# Tuning a minibinder against a Chitinophagaceae response regulator

The target is a response regulator from Chitinophagaceae: MPRNILYVEDNQDAIAFFSRVVNKLGDYNFVTREDGTSAISLLEEKKDFTPEMILLDINLPGMNGFEILQYVRSKTAYKHVPVIMFTSSDDNGDVRKSYEYGANAYLIKPDSLQSLKEVLQDTFNFWLKHNVA

The starting minibinder is: MSVAEKEERFMEAMGVIFGRYVNDPQFKSLMELFSEMQEMNDEEQDKFLDENLEDFEEMRKEILQ

In silico complex, binder last:
């Protein structure tokens, strides 16, 4: 059964790379949003799509990734949903702020498609596929 | 402390450790350890966490410094 992923990212190349890799992995359903307002609208709407993981870039137009993180953590409905910062920033201040605001992990984007596939597969396995068997 | 509460603390620490090392070629050992822990029964997990949780929490603190 596919697991639902929300990816908030405004860079079209990053979205394309993410989509190509995740489609090849299979077993995942994803939605992308390019700004905080549209991401929050999706999360506020009581539709059939409920994310089981949220990947956030920090540098977004208007509302940045930290503001989206704070919104998600303010909502009981999303309290237990893994929120993963997925960003090019290697700034230690951004890392500490992310965890202070309740992020589950802070991932620096890898620099190749092969590394992206490995990182995303490991991330999905760790946060989405807790098998008892 | 319940096994569920110990596991929650473990996951909080491991999330930080995961983020720090997921791009490191030697990360595979960490994923193997996690997989082994997830296959443990409750009693085995309780013992594993009693022996190791404080070390993982110290690693989390060091990373966030």
């Amino acid at each position: 059964m596919p697991r639902n992923i929300l990816y908030v990212e405004d860079n079209q190349d990053a979205i394309a790379f993410f989509s190509r890799v995740v489609n090849k992995l299979g077993d995942y359903n994803f939605v992308t949003r390019e700004d905080g307002t549209s991401a929050i609208s999706l999360l506020e709407e009581k539709k059939d799509f409920t994310p089981e993981m949220i990947l956030l870039d920090i540098n977004l137009p208007g509302m940045n990734g930290f503001e989206i993180l704070q919104y998600v953590r303010s909502k009981t409905a999303y309290k237990h949903v893994p929120v993963i910062m997925f960003t090019s920033s290697d700034d230690n201040g951004d890392v500490r702020k992310s965890y202070e605001y309740g992020a589950n992990a802070y991932l620096i984007k890898p620099d190749s498609l092969q590394s992206l596939k490995e990182v995303l597969q490991d991330t999905f396995n760790f946060w989405l596929k807790h098998n008892v068997a | 402390m319940s096994v569920a509460e110990k596991e929650e603390r473990f996951m909080e620490a491991m999330g930080v450790i995961f983020g720090r090392y997921v791009n490191d070629p030697q990360f595979k050992s960490l994923m193997e350890l996690f997989s082994e822990m997830q296959e443990m029964n409750d009693e085995e997990q309780d013992k594993f966490l009693d022996e190791n949780l404080e070390d993982f929490e110290e690693m989390r603190k060091e990373i966030l410094q």

Every structure and binding outcome here comes from computation, not experiment.

## 1. M11W/G19E

Binder Met11 rests against the target's Phe126 and Trp127, while Gly19 grazes its Tyr99, Tyr106 and Leu107. What is the predicted outcome of M11W/G19E?

A large reduction, with no reliable binding pose. Both mutations add bulk to the first helix, and glutamate may also bury a charge against hydrophobic side chains.

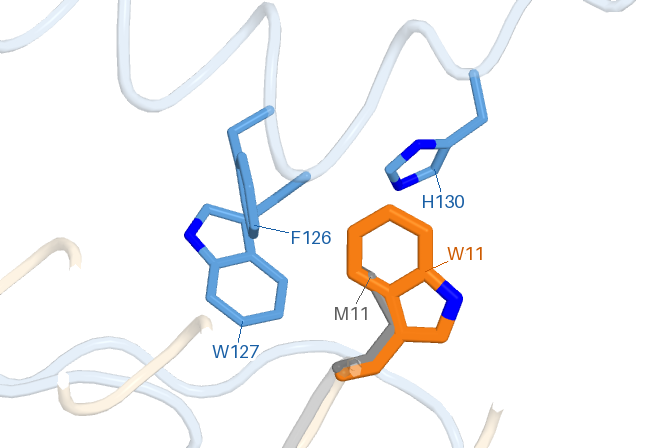
M11W overlaid on the parent pose near Phe126, Trp127 and His130, with the old side chain gray, the new one orange and target residues blue. Dashes in these pictures mark polar contacts in a single prediction; only those that persist from model to model count as bonds in the text.

## 2. F27I/L64K

Binder Phe27 brushes the target's Asp122, and Leu64 lies against its Tyr99. Should we expect tighter or looser binding after F27I/L64K?

Much looser. The model cannot place the binder with confidence. Lysine may be a poor substitute for leucine against an aromatic ring, though F27I could also contribute.

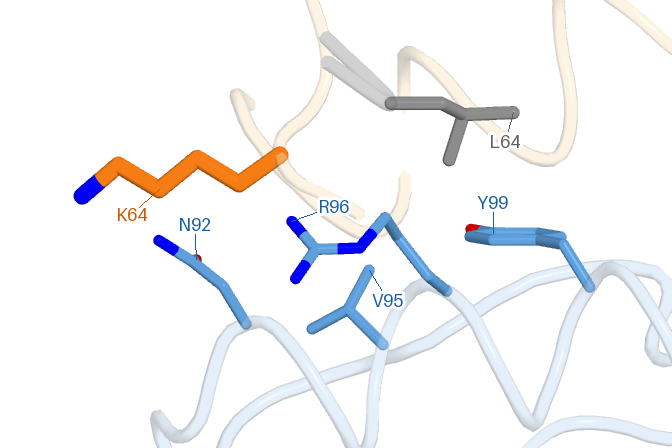
L64K overlaid on the parent pose near target Arg96 and Tyr99.

## 3. V16I/G19F/L64I

Binder Val16, Gly19 and Leu64 all meet the target's Tyr99, the glycine only lightly. Could V16I/G19F/L64I weaken the interaction?

Yes, it is predicted to weaken it greatly, leaving no dependable pose. All three replacements are hydrophobic, so shape is the likelier problem, especially a ring where glycine had no side chain.

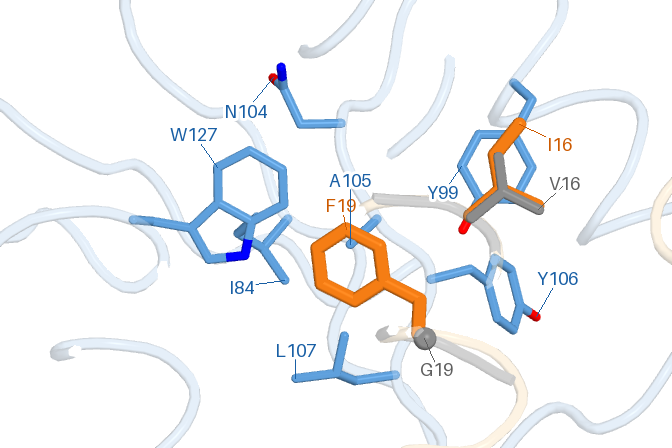
G19F and V16I overlaid on the parent pose near target Tyr99, Tyr106 and Leu107.

## 4. F27L/S35N

Binder Phe27 only skims the target's Asp122, and Ser35 has no consistent contact. Would F27L/S35N tighten or loosen the grip?

Tighten it, in the prediction, and this variant becomes the parent sequence. Leu27 settles against Asp122, while Asn35 finds no steady partner. Binder Val22 gains contact with target Leu107, although Asn23 loses its hydrogen bond to the target's Ile108 backbone. The smaller leucine may let the helix sit more snugly.

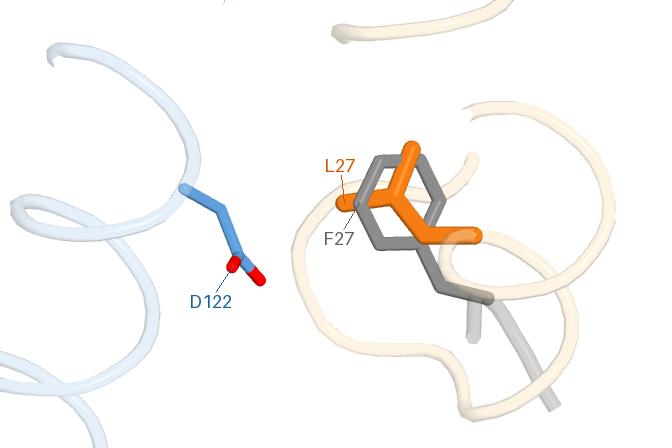
F27L beside target Asp122.

## 5. L27F/N35S/L49F

Binder Leu27 now leans on the target's Asp122, while Asn35 and Leu49 make no lasting target contact. What do the predictions make of L27F/N35S/L49F?

A reduction in binding. Phe27 does not hold Asp122, and binder Val22 loses target Leu107. This fits leucine being the better shape at 27, but Ser35 and Phe49, neither engaging the target, cloud the comparison.

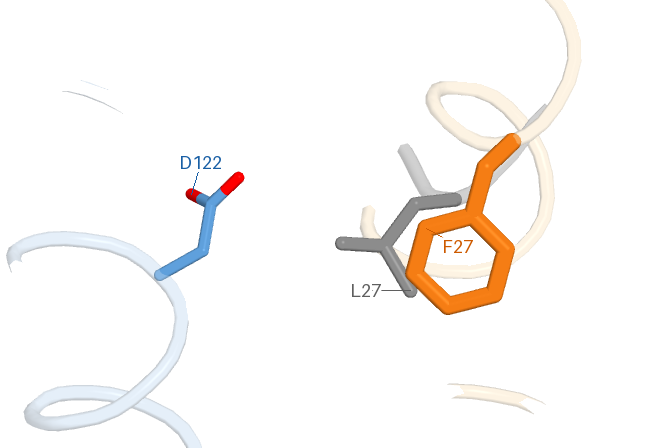
L27F next to target Asp122.

## 6. V22K/F34Y

Binder Val22 nestles against the target's Leu107 and Val119, and Phe34 against its Phe126 and His130. Is modelled binding tighter or looser after V22K/F34Y?

Far looser, without a credible pose. Lysine's charge and tyrosine's hydroxyl both enter largely hydrophobic contacts, where shedding water may be costly.

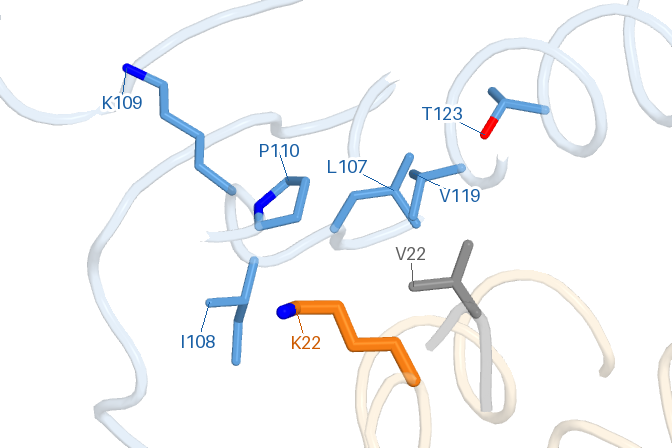
V22K near target Leu107, Val119 and Thr123.

## 7. V22A/L64P

Binder Val22 contacts the target's Leu107 and Val119, and Leu64 covers its Tyr99. Could V22A/L64P weaken the interaction?

Yes, a severe weakening is predicted, and the pose becomes uncertain. Alanine offers less hydrophobic surface, while proline removes the leucine side chain and may distort the end of the last helix.

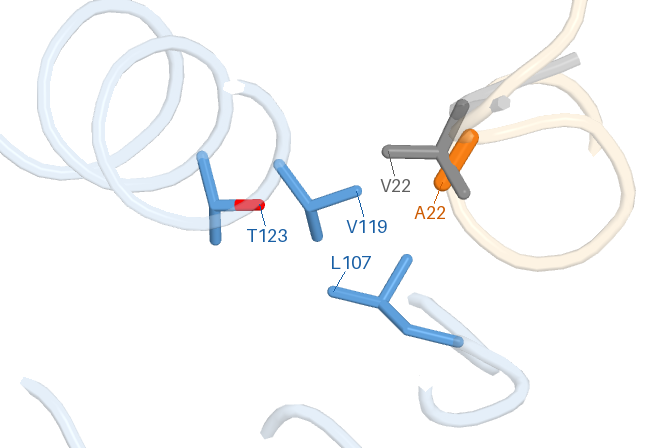
V22A overlaid on the parent pose near target Leu107 and Val119.

## 8. F34W/L64S

Binder Phe34 sits against the target's Phe126 and His130, and Leu64 against its Tyr99. Would F34W/L64S tighten or loosen the grip?

Loosen it considerably, according to the model, which finds no convincing arrangement. Tryptophan may be too large, and serine is small and polar for covering a ring. Either could be responsible.

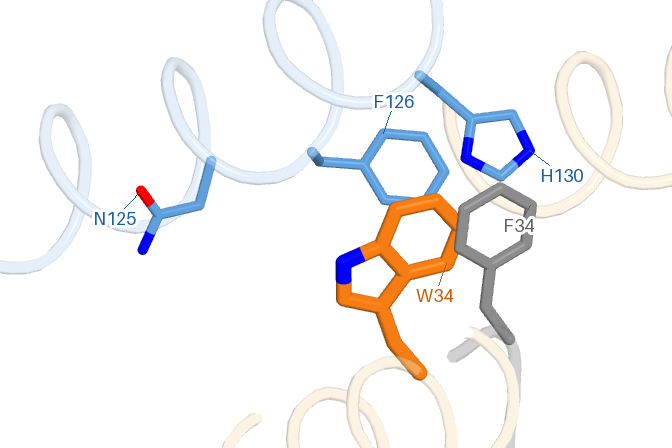
F34W near target Asn125, Phe126 and His130.

## 9. G19D/N23D/F34Y

Binder Gly19 lies close to the target's Tyr99, Tyr106 and Leu107. Asn23 grazes target Ile108, Pro110 and Val119, and Phe34 meets Phe126 and His130. What is the computed outcome of G19D/N23D/F34Y?

A steep reduction in binding, with no trustworthy pose. Two negative charges beside mostly nonpolar surface are plausible culprits, as is the tyrosine shared with variant 6.

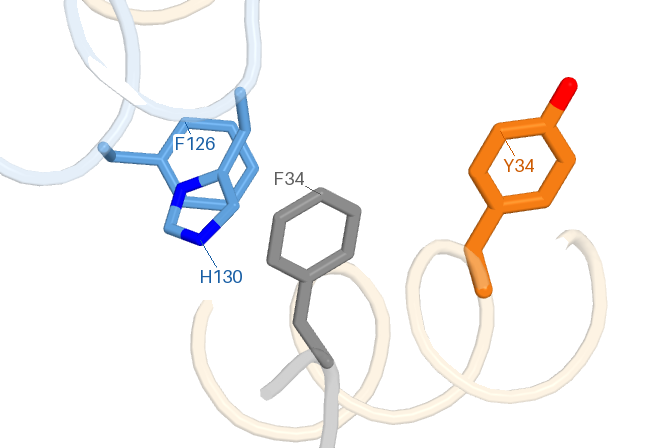
F34Y overlaid on the parent pose near target Phe126 and His130.

## 10. V22A/N23G

In the binder's loop, Val22 touches the target's Leu107 and Val119, while Asn23 brushes its Ile108, Pro110 and Val119. Tighter or looser binding after V22A/N23G?

Tighter, the model predicts, so both mutations join the parent sequence. Ala22 keeps Val119, Gly23 just reaches it, and binder Met11 gains contact with target Trp127. A trimmer, more flexible loop may help the helices settle. Since alanine is tolerated here, L64P becomes the main suspect in variant 7.

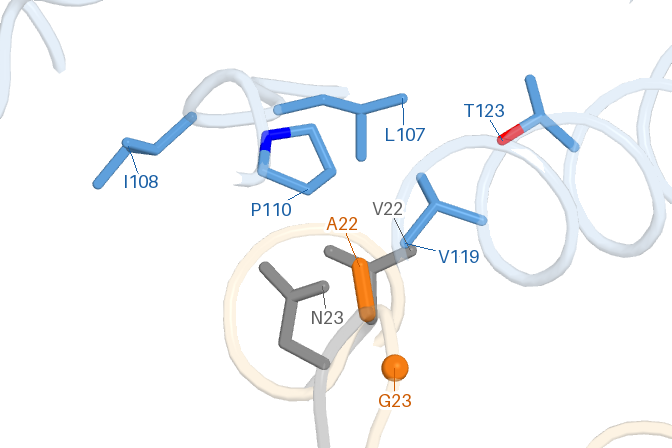
V22A and N23G near target Leu107, Pro110 and Val119.

## 11. V16L/F18T

Binder Val16 touches the target's Tyr99, and Phe18 spans its Leu107, Asp122, Thr123, Phe126 and Trp127. Could V16L/F18T weaken the interaction?

Yes, predicted binding falls sharply and no clear pose survives. Threonine probably cannot fill the space left by the ring, though Leu16 may also fit poorly.

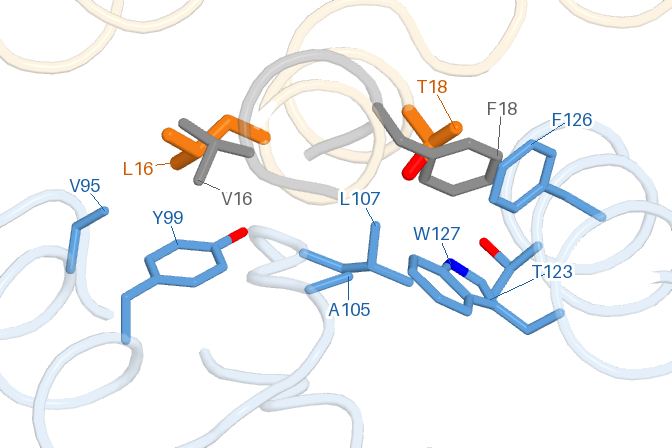
F18T and V16L near target Tyr99, Leu107, Phe126 and Trp127.

## 12. M11K/M31I/Q38N

Binder Met11 lies on the target's Phe126 and Trp127, Met31 on its Asp122 and Phe126, and Gln38 skims its His130. Would M11K/M31I/Q38N tighten or loosen the grip?

It is expected to tighten it, giving a new parent sequence. Lys11 hydrogen-bonds to the side chain and backbone of target Asn131, Asn38 bonds to that backbone too, and Ile31 keeps Phe126. The binder's Gly23 backbone now bonds to target Asp122, and Phe34 reaches target Val132.

In exchange, binder Lys28 loses its salt bridge to Asp122, and Phe34 and Asn35 let go of His130. Polar anchoring on the target's tail may outweigh those losses, but no single mutation can take the credit.

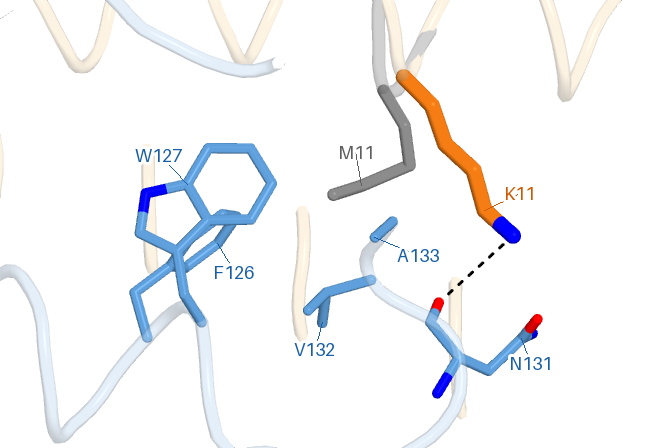
M11K near target Phe126, Trp127 and Asn131.

## 13. L27H/N35L

Binder Leu27 now only grazes the target's Asp122, and Asn35 its Lys129. What binding outcome is predicted for L27H/N35L?

A large reduction. His27 has no stable contact, while Leu35 presses against target Asn125 and Phe126. Binder Ile31 shifts from Phe126 to Asp122, Phe34 loses Val132, and Lys11 loses its bond to the Asn131 backbone. The new leucine may draw the second helix out of position.

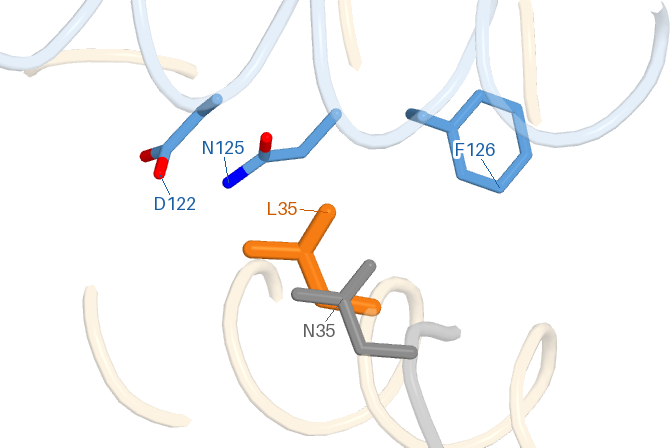
N35L near target Asp122, Asn125 and Phe126, with the parent overlaid on the new pose.

## 14. K11M/G23N/Q45K

Binder Lys11 hydrogen-bonds to the target's Asn131, the Gly23 backbone bonds to its Asp122, and Gln45 has no regular partner. Is predicted binding tighter or looser after K11M/G23N/Q45K?

Looser. Met11 returns to target Phe126 and Trp127, Asn23 makes only glancing contacts, and Lys45 stays unengaged. Binder Leu27 and Lys28 regain their hold on Asp122, but Phe34 loses Val132 and the Leu64 backbone loses a bond to target Arg96. The forfeited hydrogen bonds seem to matter more than the recovered contacts.

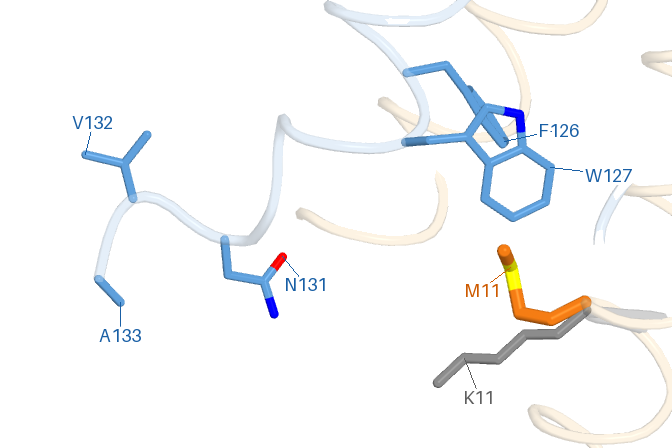
K11M near target Phe126, Trp127 and Asn131.

## 15. G15T/G19A

Binder Gly15 and Gly19 both skim the target's Tyr99 and Ala105, with Gly15 also near its Trp127 and Gly19 near its Leu107. Could G15T/G19A weaken the interaction?

Yes, heavily in the model, which no longer settles on a pose. These glycines lie a helical turn apart and probably form a flat face with little room for even small side chains.

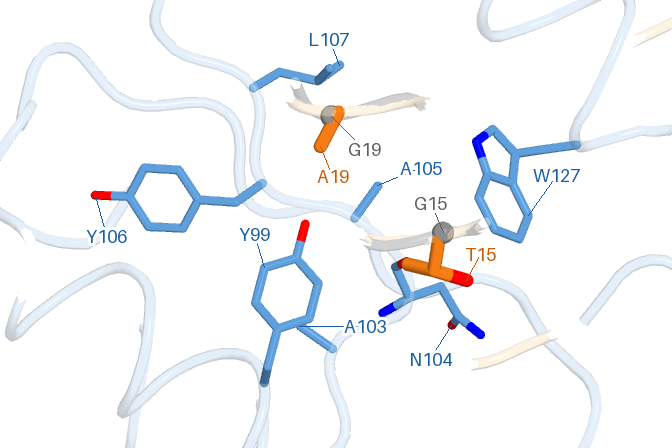
G19A and G15T overlaid on the parent pose near target Tyr99, Ala105 and Leu107.

## 16. N35Q/N38M

Binder Asn35 brushes the target's Lys129, and Asn38 hydrogen-bonds to its Asn131 backbone. Would N35Q/N38M tighten or loosen the grip?

Neither, the prediction suggests, so the parent sequence stays. Gln35 keeps the light touch on Lys129, and Met38 rests against Asn131. That packing may compensate for the lost hydrogen bond.

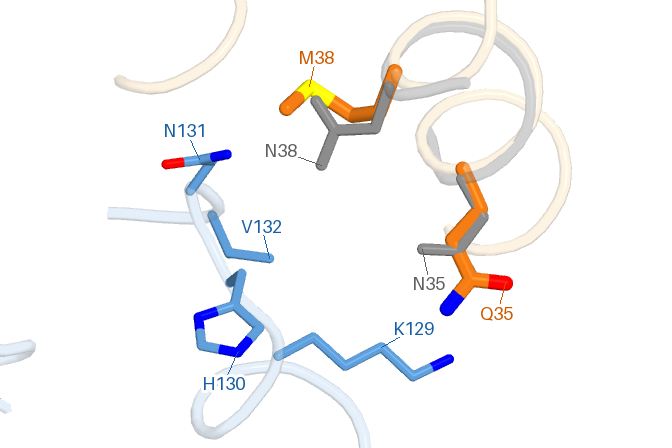
N38M and N35Q near target Lys129 and Asn131.

## 17. F18Q/L64R/Q65Y

Binder Phe18 fits among the target's Leu107, Asp122, Thr123, Phe126 and Trp127. Leu64 meets target Tyr99 and bonds through its backbone to Arg96, while Gln65 grazes Asn92 and Arg96. What is the modelled outcome of F18Q/L64R/Q65Y?

A major reduction in binding, with no reliable pose. Two hydrophobic contacts turn polar at once, and Arg64 may be repelled by the target's Arg96. The role of Tyr65 is unclear.

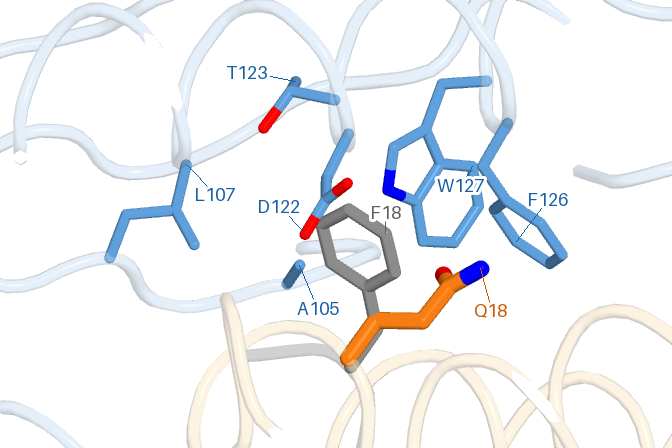
F18Q overlaid on the parent pose near target Leu107, Thr123, Phe126 and Trp127.

## What this target wants

The best design is variant 12, which carries M11K/V22A/N23G/F27L/M31I/S35N/Q38N. It has a confidently modelled interface and far better predicted binding than the start.

Its sequence is: MSVAEKEERFKEAMGVIFGRYAGDPQLKSLIELFNEMNEMNDEEQDKFLDENLEDFEEMRKEILQ

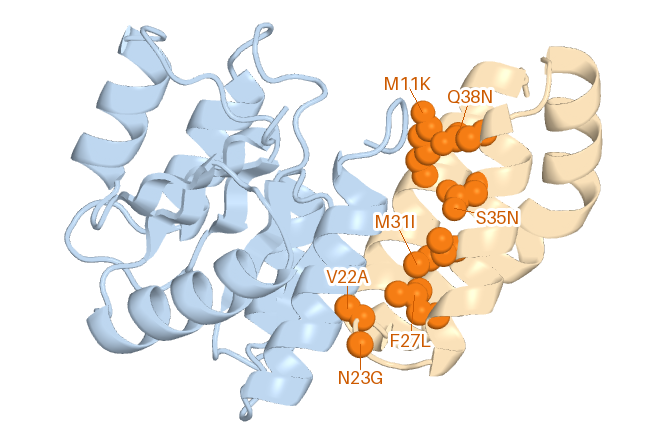
The final complex, with the target pale blue, the binder pale orange and side chains that differ from the start as orange spheres.

The predictions favor a hydrophobic center. Binder Phe18 sits between the target's Leu107 and its Asp122–Trp127 helical stretch, while binder Met14, Ile31 and Phe34 surround target Phe126. Binder Val16 and Leu64 cover target Tyr99.

They also favor compact residues where the chains approach closely: glycine at binder positions 15, 19 and 23, alanine at 22, and leucine at 27. At the edge, binder Lys11 and Asn38 supply hydrogen bonds to target Asn131, although methionine appears acceptable at 38. Binder position 35 seems best kept polar.

The modelled results argue against adding side chains at 15 or 19, putting charge at 22, enlarging Phe34, or replacing Phe18 or Leu64. Because mutations always came in groups, these warnings are inferences, best supported where several different substitutions accompany a predicted loss, as at 19 and 64.